# Designing an antibody against the sulfur carrier protein ThiS

This site on ThiS, from a Nitrospinota bacterium, mixes exposed hydrophobic side chains with charged groups and open backbone. An antibody Fv must cover the greasy surface while replacing the hydrogen bonds that nearby polar groups would otherwise make with water.

Target: MKIMVNGEKKMIADGATIKKMLGEIFKSETGHMAVAVNLNFVPRSEYEAFALKEGDDVEVVSPQAGG

Starting Fv: VH: QVQLQESGPGLVKPSETLSLTCTVSGGSVLGIGYYLGWIRQPPGKGLEWIGSIFPTLSTHYNPSLKSRVTISVDTSKNQFSLKMNSMTAADTAVYYCARRDYDDYYSGGRGQGPYFAYWGQGTLVTVSS VL: QSALTQPPSVSGAPGQRVAISCTGSSANIGADQEVHWYQQLPRTAPKLLIYGNSNRPSGVPDRFSGSQSGTSASLVITGLQPEDEADYFCQSYDTSLKALVFGTGTKVTVL

Here is the predicted structure of the unmutated complex.
Amino acid sequence: MKIMVNGEKKMIADGATIKKMLGEIFKSETGHMAVAVNLNFVPRSEYEAFALKEGDDVEVVSPQAGG
Amino acid sequence: QVQLQESGPGLVKPSETLSLTCTVSGGSVLGIGYYLGWIRQPPGKGLEWIGSIFPTLSTHYNPSLKSRVTISVDTSKNQFSLKMNSMTAADTAVYYCARRDYDDYYSGGRGQGPYFAYWGQGTLVTVSS
Amino acid sequence: QSALTQPPSVSGAPGQRVAISCTGSSANIGADQEVHWYQQLPRTAPKLLIYGNSNRPSGVPDRFSGSQSGTSASLVITGLQPEDEADYFCQSYDTSLKALVFGTGTKVTVL
């Protein structure tokens, strides 16, 4: 399925959760993150259960590099 | 205490480009769980969301305005900005900058939706010949 | 054509209860999108009053309460006071428009 991640189109497995999406796209950046889906921030405790949908607009915000 | 302050011209001629800047003090313009927005209010009327920008620099715009709006961040000045092309009299409004904060570490997931906790005082922009 | 509709005005005497409706649709409030409320005193910027349907920020009196049901939301003010005379706006996200949407606004008059 097609979603937007940080303004870029990405293809992910149908029915993928936030946790699965993070593992597929952000596997080299596993630190603390904030994730918003359609401008709604999702608590980290819900990442495993939150199923993404076709056309979702996802923002993944990580700590600033260089600190 | 975080404070936001709009700055820019109060008068713009029809067809010209509006440029506004929001200066953030008492905190950083960027941060995990922030997003920054511009909202306007025509005199005596309701609020209209113009657009928002995330710390990733990814932008989201009101579809009715998207073709003529640009939002950007200048971290060196701790500011974010609005440009709006092709101004008309219908664009006369008070323009607000605003910031949403999110911290799920202590919030327990309360208030996940896109709302604005901090607002600037607003700046009136009049479009007139 | 507003995605969120509010009554233009409501009024009450000091100490009374007023309620402000925010009527949305299946594309916003009915799509599990949270409702937030703002108070705008005359000639001032909006101030966050309620977020996430029913949560009060620090400093907001408990006489303000929010609720959501179906495609609509409500802000209730109990013990109405003169300083509550203001405009009130609901706000949500519309999944069809992919936009933040504000309600039409309600003027509260204290008699």

All structures and binding outcomes here are computed predictions, not measurements. Numbering is sequential along each chain, and each mutant is built on the current lead, initially the starting Fv.

## Around the target's L39–F41 loop

Mutant 1, with heavy-chain T to G at position 56, Y to F at 102 and G to L at 108, is predicted to bind more loosely. It yields no reliable pose. Glycine cannot keep heavy-chain T56's hydrogen bond to target E59, a plausible cost, but the edits cannot be separated.

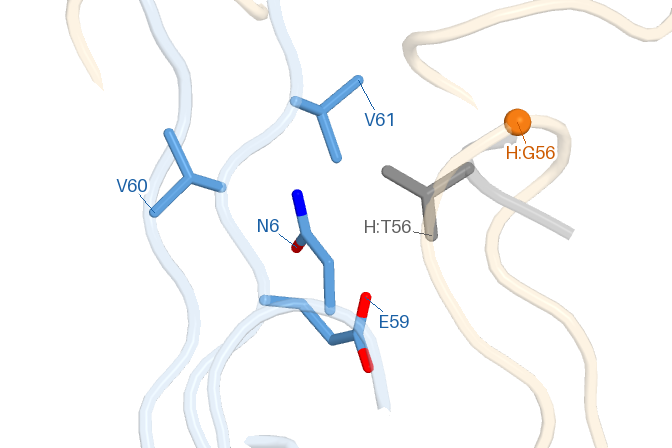
Heavy-chain T to G at 56, overlaid on the earlier pose near target N6 and E59, with the old side chain gray, the new orange and the target blue. The close-ups each come from a single predicted structure, whose polar contacts are dashed; the description keeps to bonds found in a majority of the models.

Light-chain Y to S at position 93 has essentially no effect on predicted binding. Tyrosine lies against target N38 and L39, whereas serine only grazes N40. The ring seems dispensable, though new heavy-chain contacts with target N6 and H32 may compensate.

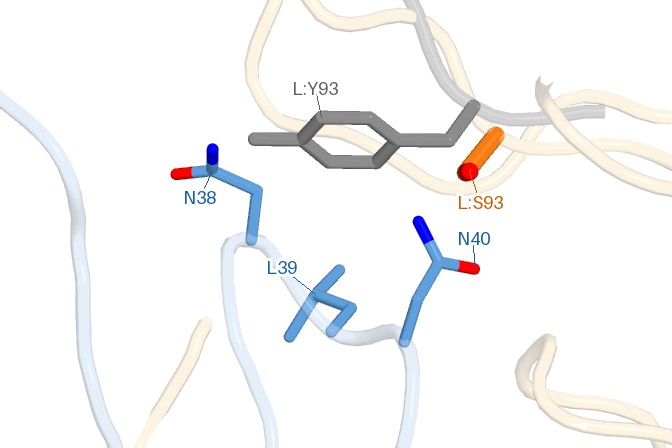
Light-chain Y to S at 93, beside target N38, L39 and N40.

Heavy-chain I to L at position 32, Y to W at 105 and P to A at 114: modelled binding holds steady. Leucine retains target A34, V61 and S62 but loses P63. Tryptophan finds no lasting partner, and alanine keeps target L39 while adding a backbone hydrogen bond to N40.

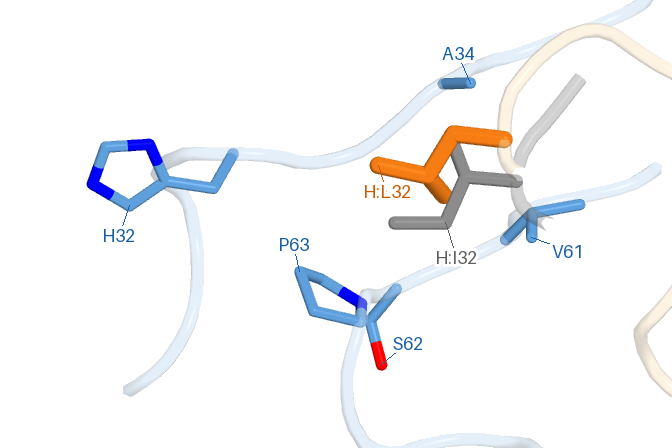
Heavy-chain I to L at 32, beside target A34, V61, S62 and P63.

With heavy-chain Y to H at position 35 and D to G at 104, plus light-chain Y to K at 93, affinity is estimated to be lower than the current lead's. The pose is uncertain. One possible cause is removing the aspartate's salt bridge and hydrogen bond to target R44.

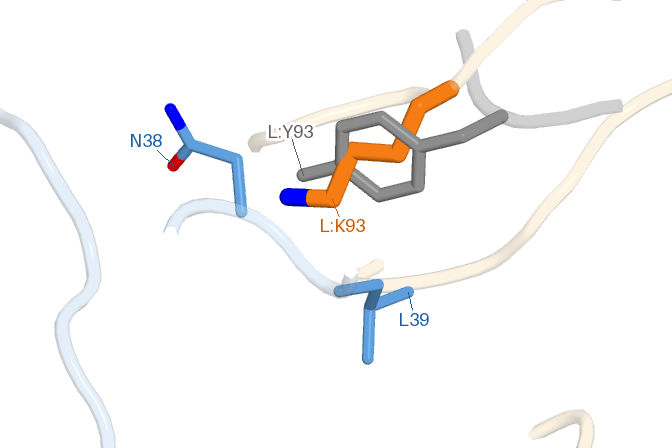
Light-chain Y to K at 93, beside target N38 and L39.

## The strand face and its borders

Relative to the current lead, heavy-chain F to K at position 54 with Q to L at 112 makes the predicted interaction weaker. No dependable pose emerges. The phenylalanine covers target A36, L39, F41 and E59, a mostly hydrophobic patch that probably suits lysine poorly.

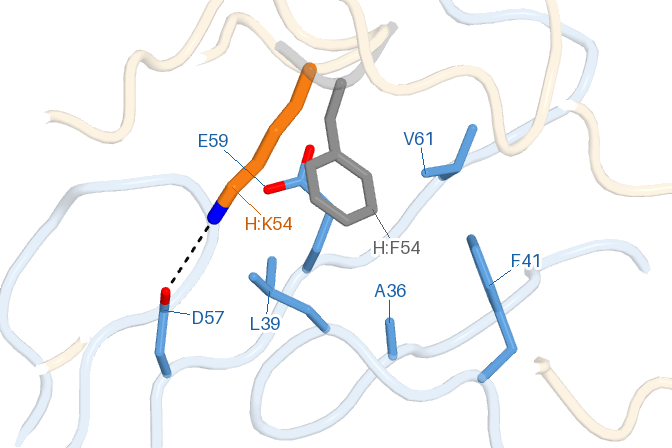
Heavy-chain F to K at 54, beside target A36, L39, F41 and E59.

The mutant containing only heavy-chain F to V at position 54 is expected to bind more loosely. Its placement is unresolved, but hydrophobicity alone appears insufficient: valine is probably too small to span the patch.

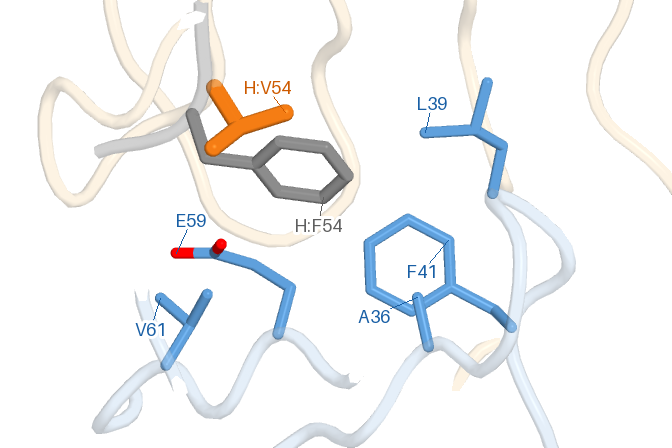
Heavy-chain F to V at 54, beside target A36, L39 and F41.

Heavy-chain L to M at position 30, G to D at 33 and S to N at 58 leave predicted binding about the same. Methionine makes no stable contact, aspartate gains a salt bridge to target R44, and asparagine preserves the hydrogen bond to target E59. Heavy-chain Y35 and Y102 gain hydrogen bonds, perhaps offset by Q112 losing its packing against target F41 and P43.

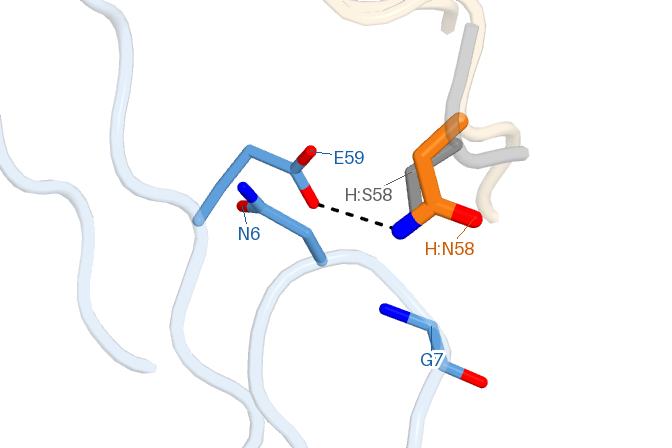
Heavy-chain S to N at 58, beside target N6 and E59.

Heavy-chain Y to W at position 102: computed binding stays level. The larger ring extends contact from target F41 to V42 and P43, without evident benefit. The starting Fv remains the current lead.

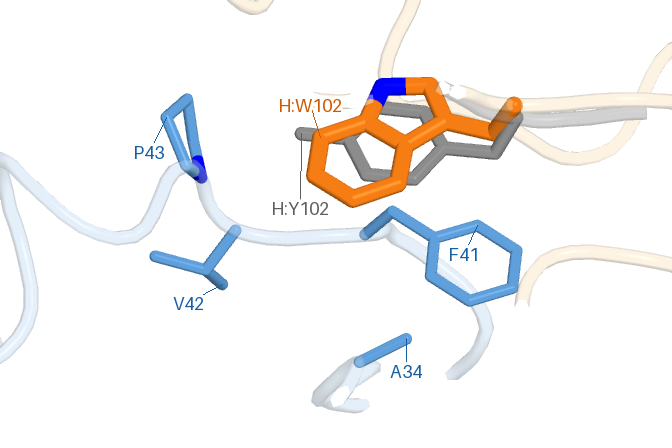
Heavy-chain Y to W at 102, beside target F41, V42 and P43.

For heavy-chain H to Y at position 60, estimated affinity is far higher, and this mutant becomes the current lead. Histidine touches target L39 and E59 and hydrogen-bonds to D57. Tyrosine rests against all three and hydrogen-bonds to E59 instead. Its longer reach plausibly lets the ring cover hydrophobic surface while the hydroxyl satisfies the carboxylate.

Heavy-chain Y35 also gains a hydrogen bond to the target L39 backbone, and heavy-chain Q112 loses packing. Both shifts occur without benefit in mutant 7, which points to the new tyrosine's own contacts.

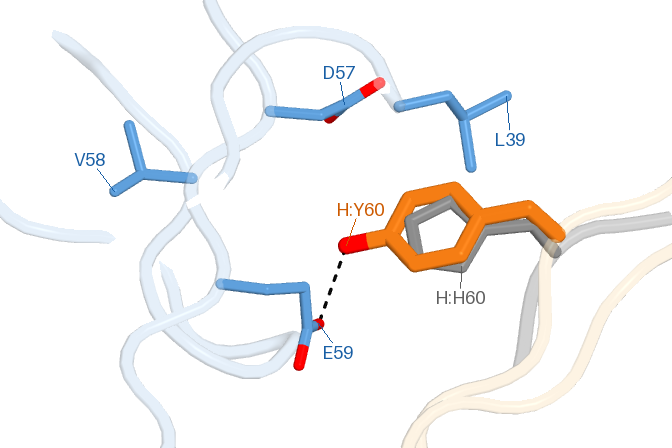
Heavy-chain H to Y at 60, beside target L39, D57 and E59.

## The polar rim

Against this lead, light-chain K to R at position 98 makes the modelled interaction neither stronger nor weaker, and is not kept. Both residues form a salt bridge with target D57 and a hydrogen bond to the G55 backbone, so either cation seems to serve.

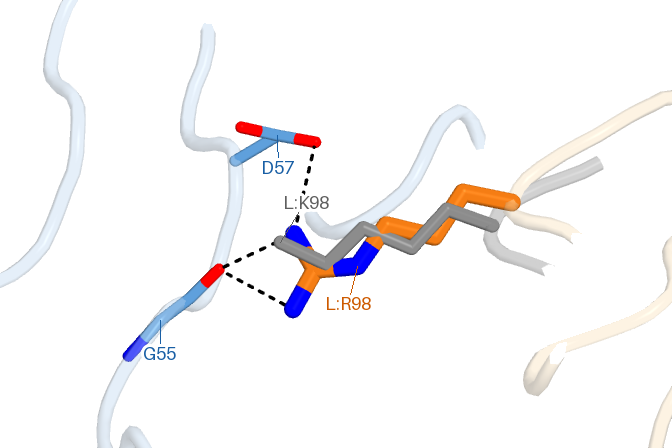
Light-chain K to R at 98, beside target G55 and D57.

The mutant with heavy-chain I to Q at position 32, S to T at 58 and G to A at 111 is predicted to bind more tightly and becomes the current lead. Glutamine keeps most of isoleucine's packing and adds hydrogen bonds to the backbone of target H32 and V61. Threonine retains the bond to target E59, adds one to the N6 backbone and nestles against both residues. Alanine merely brushes target P43. Satisfying exposed backbone may explain the gain, though no edit is isolated.

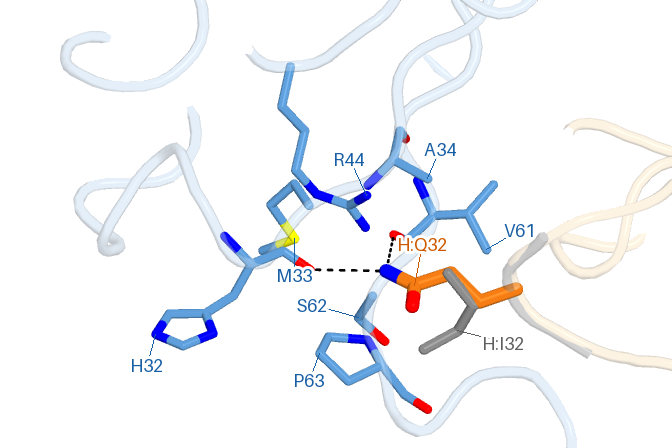
Heavy-chain I to Q at 32, beside target H32, A34 and V61.

Heavy-chain Y to L at position 35 with light-chain Y to T at 93 improves predicted binding, and both edits carry forward. Leucine gives up tyrosine's packing on target L39 and F41 and its bond to the L39 backbone. Threonine only skims target N38, L39 and N40, the first two previously covered by a ring. Heavy-chain T58 also loses target N6. These losses do not explain the improvement.

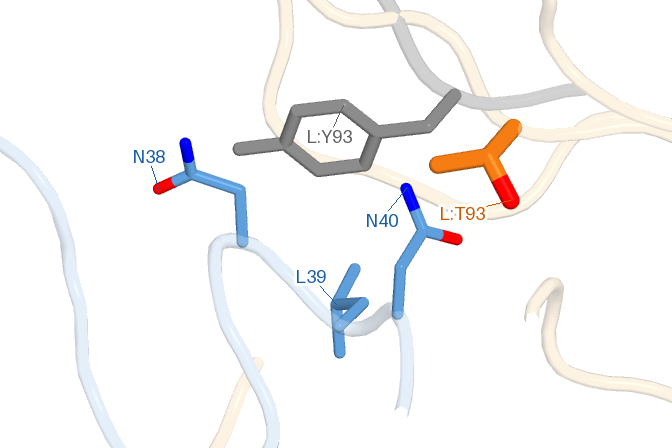
Light-chain Y to T at 93, beside target N38, L39 and N40.

## Around target E59, D57 and the C-terminal tail

Heavy-chain T to H at position 56: predicted binding deteriorates sharply versus the current lead. Histidine still touches target N6 but loses the hydrogen bond to E59, while heavy-chain Q32 loses packing on target V61. A small hydroxyl-bearing side chain appears to fit here better than a ring.

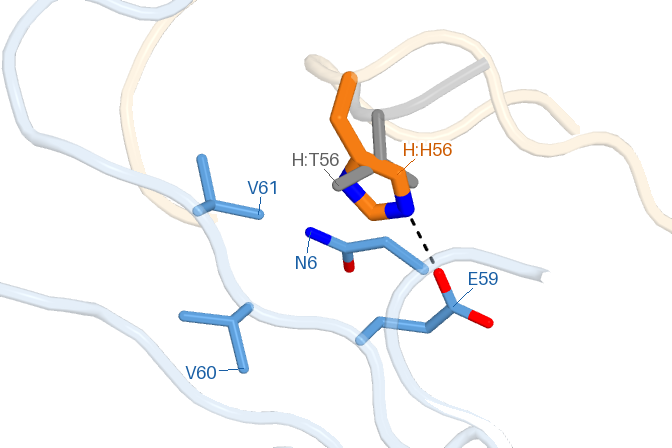
Heavy-chain T to H at 56, beside target N6, E59 and V61.

With heavy-chain F to V at position 54 and Y to L at 102, plus light-chain L to N at 100, estimated affinity is far below the current lead's. No trustworthy pose results. Two rings that meet target F41 are removed, along with a leucine lightly touching target L39. The valine is already unfavorable alone, and the other edits' share is unknown.

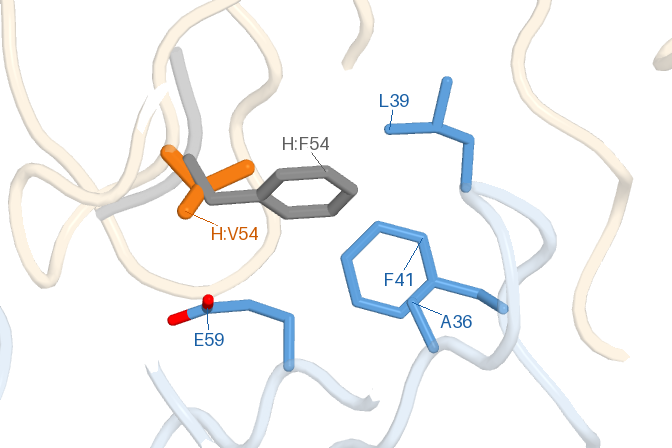
Heavy-chain F to V at 54, beside target A36, L39, F41 and E59.

Heavy-chain G to W at position 31 and T to P at 56, with light-chain Q to H at 33, make the computed interaction much weaker. The geometry is unresolved. Proline lacks the hydroxyl that engages target E59, tryptophan might crowd target A65 and G66, and histidine may disrupt glutamine's bond to target N40.

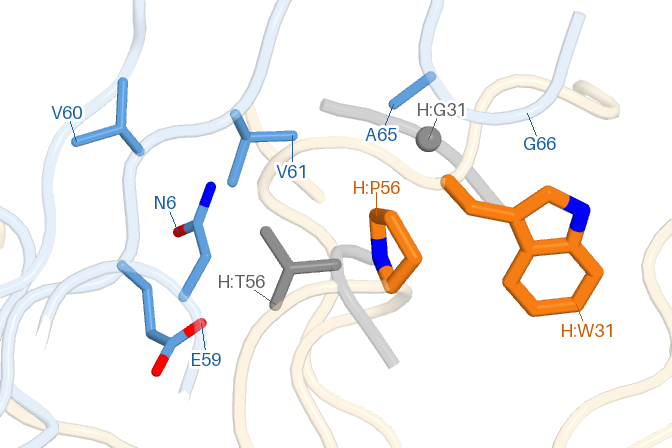
Heavy-chain T to P at 56 and G to W at 31, overlaid on the earlier pose near target N6, E59, A65 and G66.

The mutant containing heavy-chain L to A at position 30 and light-chain K to I at 98 is expected to bind far more loosely. It cannot be placed with confidence. Alanine shortens a side chain resting on target G66, and isoleucine cannot reproduce lysine's polar contacts with target D57 and G55. Either loss could matter.

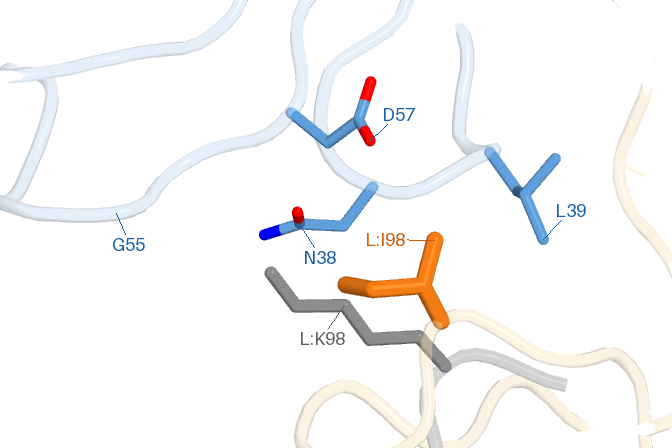
Light-chain K to I at 98, beside target G55 and D57.

## The whole interface

The best design is mutant 12, predicted to bind far better than the start. It carries heavy-chain Q32, L35, T58, Y60 and A111, and light-chain T93.

Final Fv: VH: QVQLQESGPGLVKPSETLSLTCTVSGGSVLGQGYLLGWIRQPPGKGLEWIGSIFPTLTTYYNPSLKSRVTISVDTSKNQFSLKMNSMTAADTAVYYCARRDYDDYYSGGRAQGPYFAYWGQGTLVTVSS VL: QSALTQPPSVSGAPGQRVAISCTGSSANIGADQEVHWYQQLPRTAPKLLIYGNSNRPSGVPDRFSGSQSGTSASLVITGLQPEDEADYFCQSTDTSLKALVFGTGTKVTVL

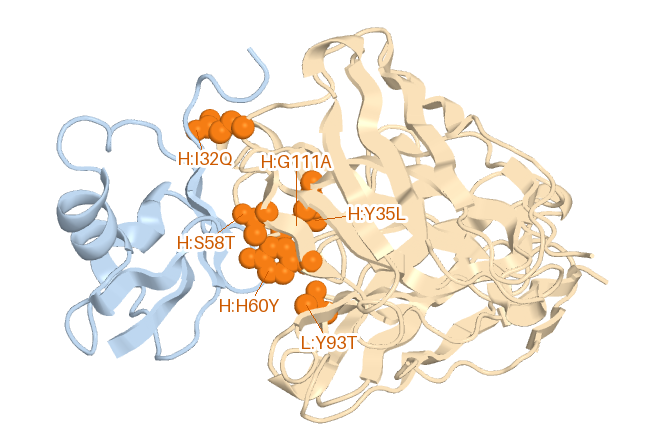
The final complex, with the target pale blue, the binder pale orange and side chains that differ from the start as orange spheres.

The predictions favor aromatic coverage of target L39 and its hydrophobic neighbors, with hydroxyls around target E59. Single edits give the clearest support to heavy-chain F54, T56 and Y60. Combined edits suggest an amide at heavy-chain 32 to engage target backbone, a hydrogen-bond donor at heavy-chain 58, an acid at heavy-chain 104 facing target R44, and a cation at light-chain 98 facing target D57. Smaller replacements for the tyrosines at heavy-chain 35 and light-chain 93 are favored as a pair.

The predictions argue against shrinking heavy-chain F54, replacing heavy-chain T56 with a residue that cannot bond to target E59 and, less certainly, removing either salt bridge. Extra contact alone, as with tryptophan at heavy-chain 102, need not improve predicted binding.